The starting design is a helical minibinder of 93 residues, modelled against the bacterial urease accessory protein UreE. Any effect on binding described here, like every structure, is predicted by computation and has not been measured.

Target sequence: MIIVNKLVNNGIKQSGDQEIDLVPLNWEDRQRSRQRITTSAGREVGLALPTGSILTPGDILFQNETLQIMVAGQPEQVLVVSAVDQQEFGLICYQVGNLHQPISLQGDQILLPYHRSISLQLSRLGFNFVKDRRVFVPISLTHYQHAH

Starting binder sequence: MTEEEEEEENETEEERRLREQYKKQAKEYMKQLKELEKKTEDPELKKYIKNVIKKQEKAKPRKAEEYVLHAQLVEVLLKMSRKKYEKIQKKAQ

This is the structural model for those sequences.
Amino acid sequence: MIIVNKLVNNGIKQSGDQEIDLVPLNWEDRQRSRQRITTSAGREVGLALPTGSILTPGDILFQNETLQIMVAGQPEQVLVVSAVDQQEFGLICYQVGNLHQPISLQGDQILLPYHRSISLQLSRLGFNFVKDRRVFVPISLTHYQHAH
Amino acid sequence: MTEEEEEEENETEEERRLREQYKKQAKEYMKQLKELEKKTEDPELKKYIKNVIKKQEKAKPRKAEEYVLHAQLVEVLLKMSRKKYEKIQKKAQ
């Protein structure tokens, strides 16, 4: 079992020929700093990251001269709210913020995790939405906290 | 029927949209890798990028999940290649 207690920041020199093995994780699982996972190629990986660590698709968990193990986003059920213009887009973001849900932005669409209760609230607000399956990577507020 | 056609027959509309979206994304990332390779003068980095392109051109995803994973992989390889390129450009200044 490969034990991962920190992410790879600077890699070993790469030839471009190494195997790249994937760890598909949904957004909630990417927040679990301590867990045991099986890679797409069947490798066992033990995460023992510092509490509060959040994985992002593309993060490198392990690297040597022949292998890289990389986090990937697992597609998951989302609500997709569509805006017809910039003013509606801002209104949707404002109202969805009041629902205390994480969001992701993709073009004119605002994505949030699927919950039946949230879909009912969106209906009451009169927004146009669909249920879909997407890789969900919520926006992070840490940039704004740093930039004050 | 081919294996690809057989898998598509069991595919939901959500999976079809996901497949088409990430197939298109992977193609765009591959285009950018090829453009980066052409403008890269450092022989070691150019060889690295050529190897990446060659390996990823052989990828044959079939079902929607595989397309999603492949597109994410190519995106990471593009980002890594750009980071290496920019590091070399700074050193040359």

The binder's helix 4 lies across the target's strands, where its Leu69, Leu73, Val76 and Leu77 cover a nonpolar patch that includes target Ile20, Leu22, Pro24 and Met70. Helix 3 follows the target loop from Lys13 to Gln18, and helix 2 reaches target Pro75, Asp132 and Arg133. Each round makes an edit to the best binder so far, called the parent sequence, and is judged against it.

Q: What happens on changing leucine 73 to asparagine, in helix 4?

A: The variant scores far below the parent sequence. Leucine rests against target Ile20 and Met70, whereas with asparagine the binder cannot be placed reliably. A polar amide probably makes a poor partner for these greasy side chains.

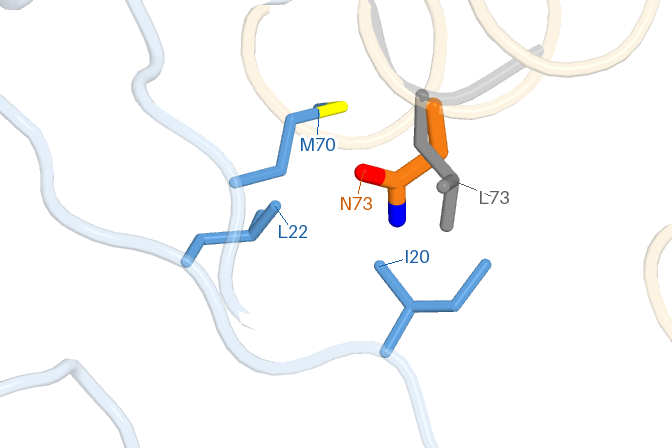
Leucine 73 to asparagine, overlaid on the parent pose, with the old side chain gray, the new one orange and target Ile20, Leu22 and Met70 blue. The close-ups each come from a single predicted structure, whose polar contacts are dashed; the text follows the consensus of the predictions, so the two can differ.

Q: How does asparagine 51 to phenylalanine, in helix 3, fare?

A: It is inferior by the score. Asparagine hydrogen-bonds to the backbone of target Ser15 and touches Gly16, and the variant has no dependable docking arrangement. Phenylalanine cannot supply that bond, which may explain the decline.

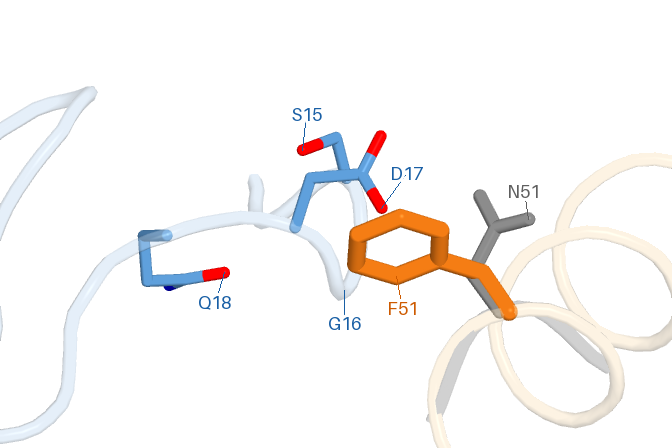
Asparagine 51 to phenylalanine, overlaid on the parent pose beside target Ser15 through Gln18.

Q: Back in helix 4, what comes of leucine 73 to tyrosine?

A: The result is far inferior by the score. Leucine's packing with target Ile20 and Met70 gives way to an uncertain binding mode. The large ring and its hydroxyl are presumably hard to fit there.

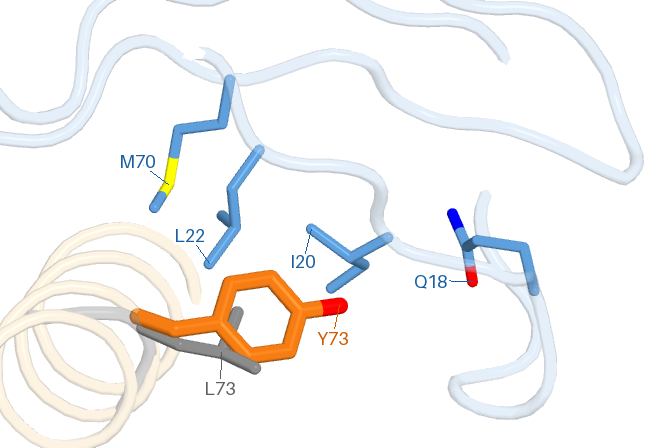
Leucine 73 to tyrosine, overlaid on the parent pose near target Gln18, Ile20, Leu22 and Met70.

Q: And next door, glutamine 72 to tyrosine?

A: This scores far below the parent sequence. Glutamine lies against target Ala72 and Gly73 and hydrogen-bonds to the latter's backbone. No trustworthy complex emerges with tyrosine, suggesting that a rigid ring cannot stand in for a slim amide so near the target's main chain.

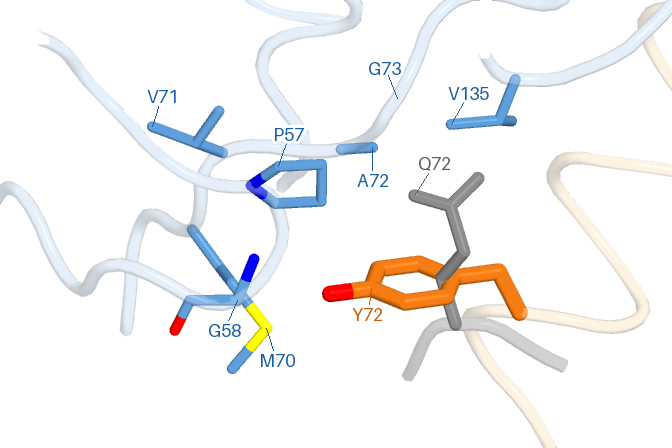
Glutamine 72 to tyrosine, with target residues including Met70, Ala72 and Gly73.

Q: What is the effect of glutamate 14 to tryptophan, in helix 2?

A: It scores about level with the parent sequence and is not kept. Glutamate sits near the like charge of target Asp132, while tryptophan leans on target Lys131. Binder Leu18 also loses its contact with target Pro75, so gains and losses may cancel.

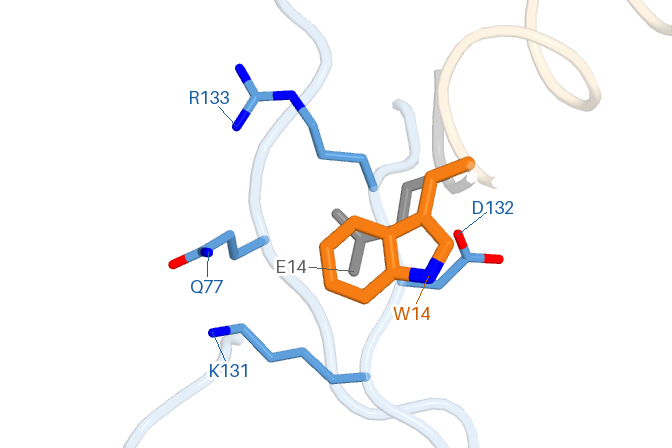
Glutamate 14 to tryptophan, with target Gln77, Lys131, Asp132 and Arg133.

Q: A turn along that helix, how does leucine 18 to glutamine compare?

A: By the score it is far inferior. Leucine nestles against target Pro75 and Arg133, and the glutamine variant's position is unresolved. The proline ring and the arginine's hydrocarbon stem likely favor a nonpolar neighbor.

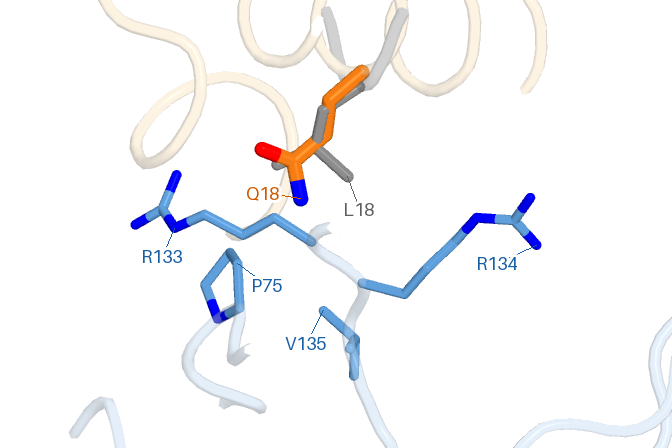
Leucine 18 to glutamine, overlaid on the parent pose by target Pro75 and Arg133 through Val135.

Q: What about arginine 17 to lysine, also in helix 2?

A: Lysine scores far below arginine. The parent sequence has a salt bridge to target Asp132, but the variant finds no convincing placement despite keeping the charge. Arginine's reach and its broad hydrogen-bonding tip may be what matter.

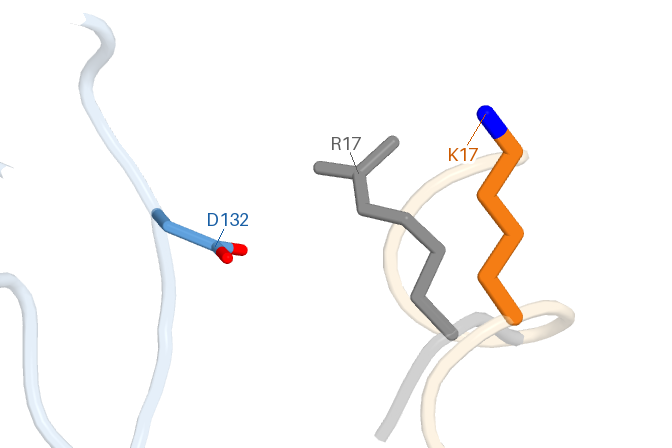
Arginine 17 to lysine, with target Asp132.

Q: Where does glutamate 44 to leucine, in helix 3, leave the design?

A: It scores above the parent sequence and replaces it. Glutamate touches target Lys13 and forms a salt bridge with it, while leucine makes no lasting contact with the target. The contacts do not explain this gain, though they show the salt bridge to be dispensable in the model.

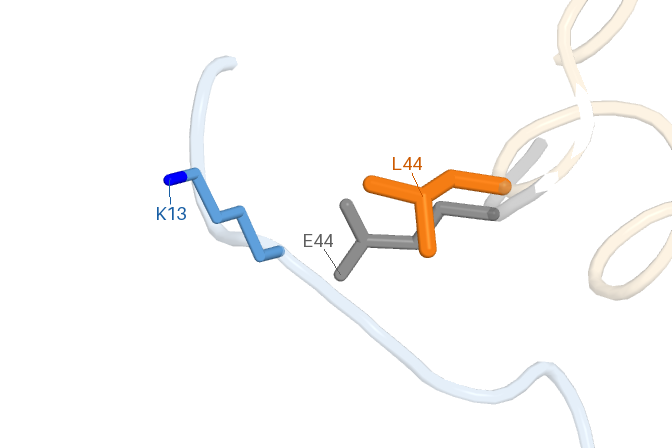
Glutamate 44 to leucine, with target Lys13.

Q: With Leu44 carried forward, what follows from tyrosine 48 to leucine, in helix 3?

A: The edit is far inferior by the score. Tyrosine spreads over target Gln14, Ser15 and Gly16, and with leucine the docking becomes doubtful. A flat ring probably covers this stretch of loop better than a branched chain.

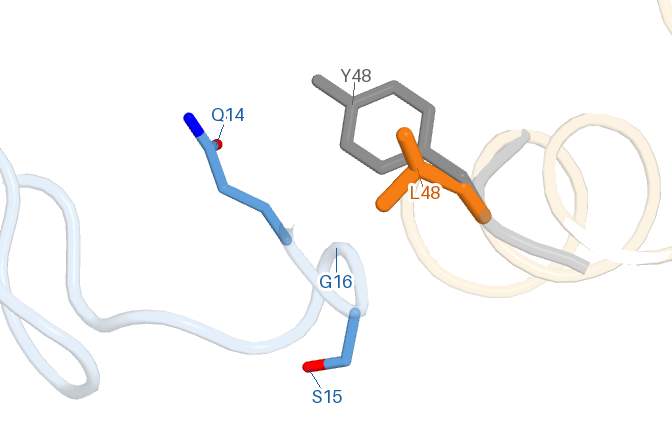
Tyrosine 48 to leucine, overlaid on the parent pose against target Gln14, Ser15 and Gly16.

Q: How does helix 4 respond to leucine 69 to lysine?

A: The design scores below the parent sequence. Leucine sits on target Leu22 and Pro24, whereas lysine only grazes target Ser40, plausibly because its charge avoids the nonpolar patch. The binder shifts: its Tyr48 loses packing with target Gln14, its Asn51 with target Gly16, and its Glu14 moves away from target Asp132.

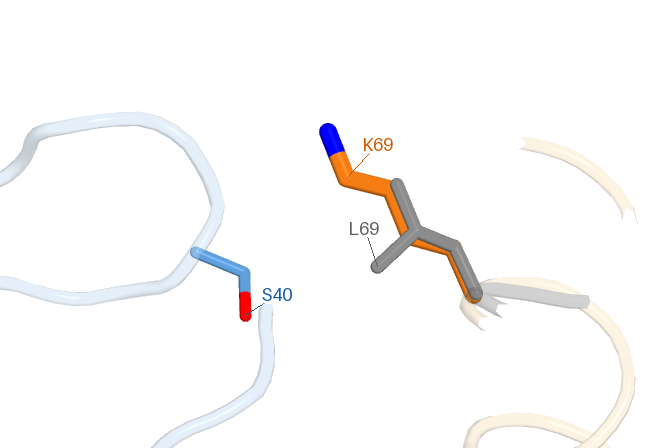
Leucine 69 to lysine near target Ser40, with the old binder overlaid on the new pose.

Q: What does tyrosine 48 to arginine do in helix 3?

A: It scores far below the parent sequence. The ring's contacts with target Gln14, Ser15 and Gly16 have no reliably modelled replacement. A flexible, charged chain seems unable to offer the same flat surface.

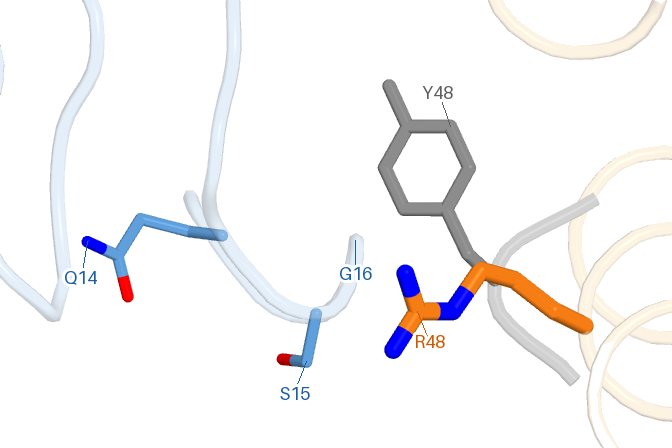
Tyrosine 48 to arginine, with target Gln14, Ser15 and Gly16.

Q: How does leucine 73 to valine, in helix 4, turn out?

A: Valine is superior by the score and enters the parent sequence. Leucine contacts target Ile20 and Met70, while valine contacts target Ile20 and Leu22. Taken with the asparagine and tyrosine rounds, this suggests a site suited to a compact, nonpolar side chain.

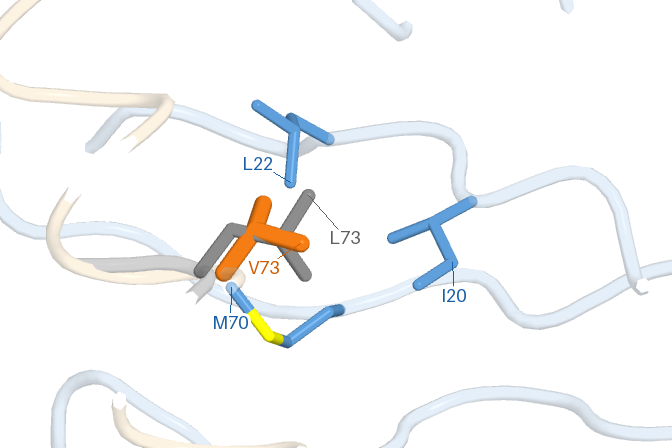
Leucine 73 to valine, with target Ile20, Leu22 and Met70.

Q: Beside the binder's new Val73, what comes of glutamine 72 to tryptophan?

A: It is far inferior by the score. Glutamine's fit against target Ala72 and Gly73, with its backbone hydrogen bond, is traded for a poorly defined complex. As with tyrosine, bulk and the missing amide are likely causes.

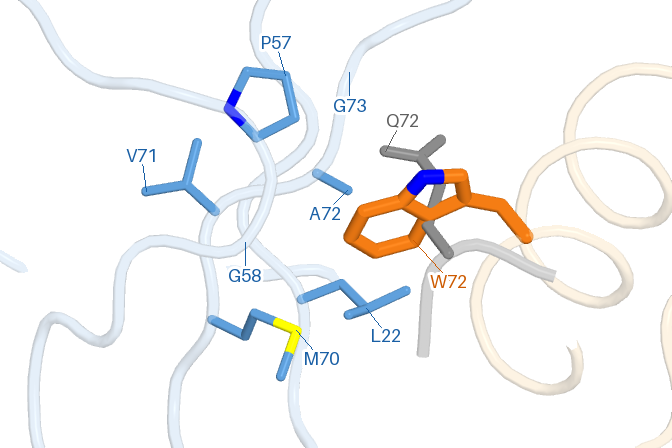
Glutamine 72 to tryptophan, with target residues including Pro57, Met70, Ala72 and Gly73.

Q: In helix 3, what is the outcome of tyrosine 48 to phenylalanine?

A: Phenylalanine scores below tyrosine. Both rings cover target Gln14, Ser15 and Gly16, but in this parent sequence tyrosine also hydrogen-bonds to Gln14. Losing that bond appears to outweigh a new contact between binder Met80 and target Ile60.

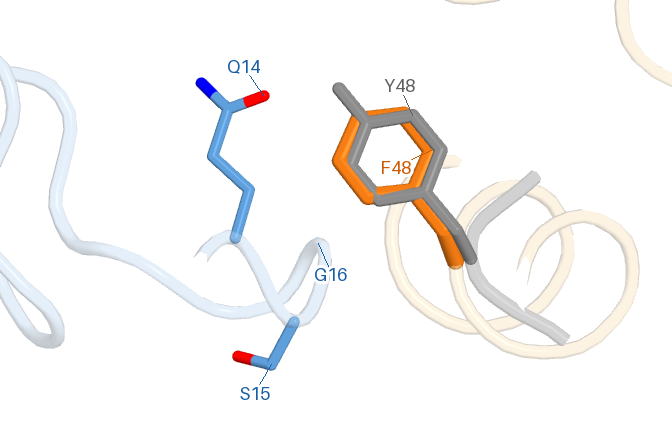
Tyrosine 48 to phenylalanine, with target Gln14, Ser15 and Gly16.

Q: And glutamine 72 to phenylalanine, in helix 4?

A: This variant scores far below the parent sequence. The ring meets target Pro57, Met70 and Ala72, but gives up glutamine's contact and backbone hydrogen bond with target Gly73. All three aromatic edits here imply that extra packing does not make up for the amide.

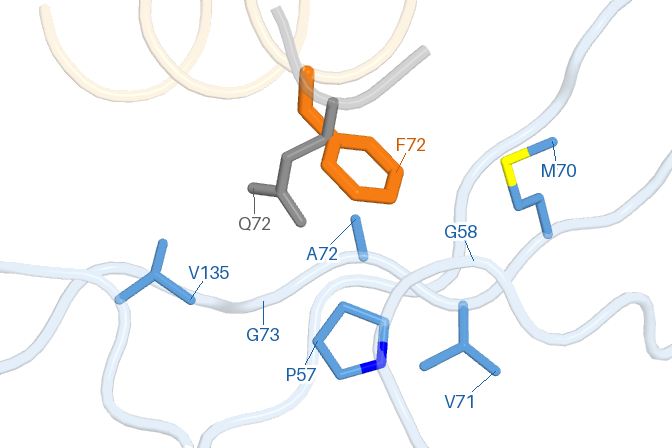
Glutamine 72 to phenylalanine, with target residues including Pro57, Met70, Ala72 and Gly73.

Q: How does tyrosine 48 to leucine fare now that the binder carries Val73?

A: It is inferior by the score, though less sharply than against the earlier parent sequence. Leucine touches target Ile12 and Gln14, abandoning Ser15, Gly16 and the hydrogen bond to Gln14. Binder Leu77 gains contact with target Ile12, and binder Met80 with target Gly11 and Ile12, which may partly compensate.

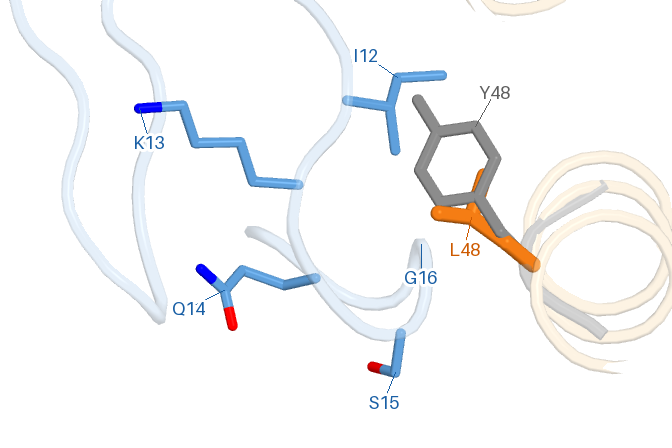
Tyrosine 48 to leucine, with target Ile12 through Gly16.

Q: Farther along helix 4, what does methionine 80 to glutamine bring?

A: It scores above the parent sequence and is kept. Methionine merely brushes target Gln14 and Gln68, whereas glutamine hydrogen-bonds to Gln68. Binder Tyr48 also gains a hydrogen bond to target Gln18, while binder Gln72 loses its packing against target Gly73. An amide probably suits this polar edge of the site better.

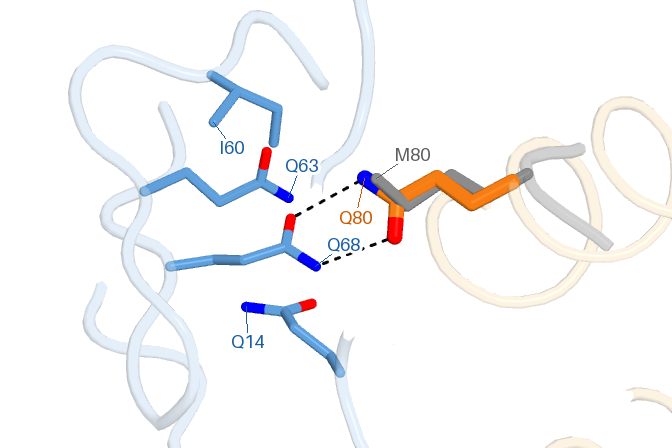
Methionine 80 to glutamine, with target Gln14, Ile60, Gln63 and Gln68.

The best design combines glutamate 44 to leucine, leucine 73 to valine and methionine 80 to glutamine. It scores far above the starting design, and its interface is predicted with confidence.

Final binder sequence: MTEEEEEEENETEEERRLREQYKKQAKEYMKQLKELEKKTEDPLLKKYIKNVIKKQEKAKPRKAEEYVLHAQVVEVLLKQSRKKYEKIQKKAQ

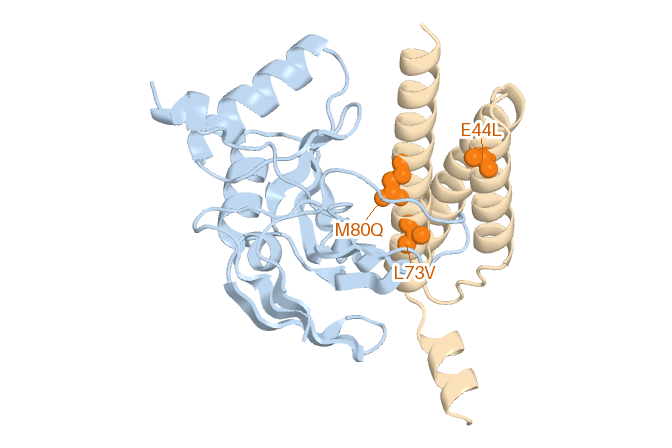
The final complex, with the target pale blue, the binder pale orange and the side chains that differ from the start as orange spheres.

For UreE, the predictions favor a nonpolar center of modest side chains: binder Leu69 on target Leu22 and Pro24, and binder Val73 on target Ile20, Leu22 and Met70. Binder Val76 adds to this patch but is untested. To one side, they favor binder Leu18 against target Pro75 and Arg133.

Around that center, they favor specific polar partners. Binder Gln72 and Asn51 bond to the target backbone at Gly73 and Ser15, binder Gln80 to target Gln68, and binder Arg17 pairs with target Asp132. Binder Tyr48 offers the target loop both a ring and a hydroxyl, and outscores every replacement tried.

The predictions argue against polar side chains at binder positions 18, 69 and 73, aromatic rings at 51, 72 and 73, and even lysine at 17. Charge pairing alone is an unreliable guide, since removing the like charge at binder position 14 changes little, and leucine is preferred to a salt-bridging glutamate at 44.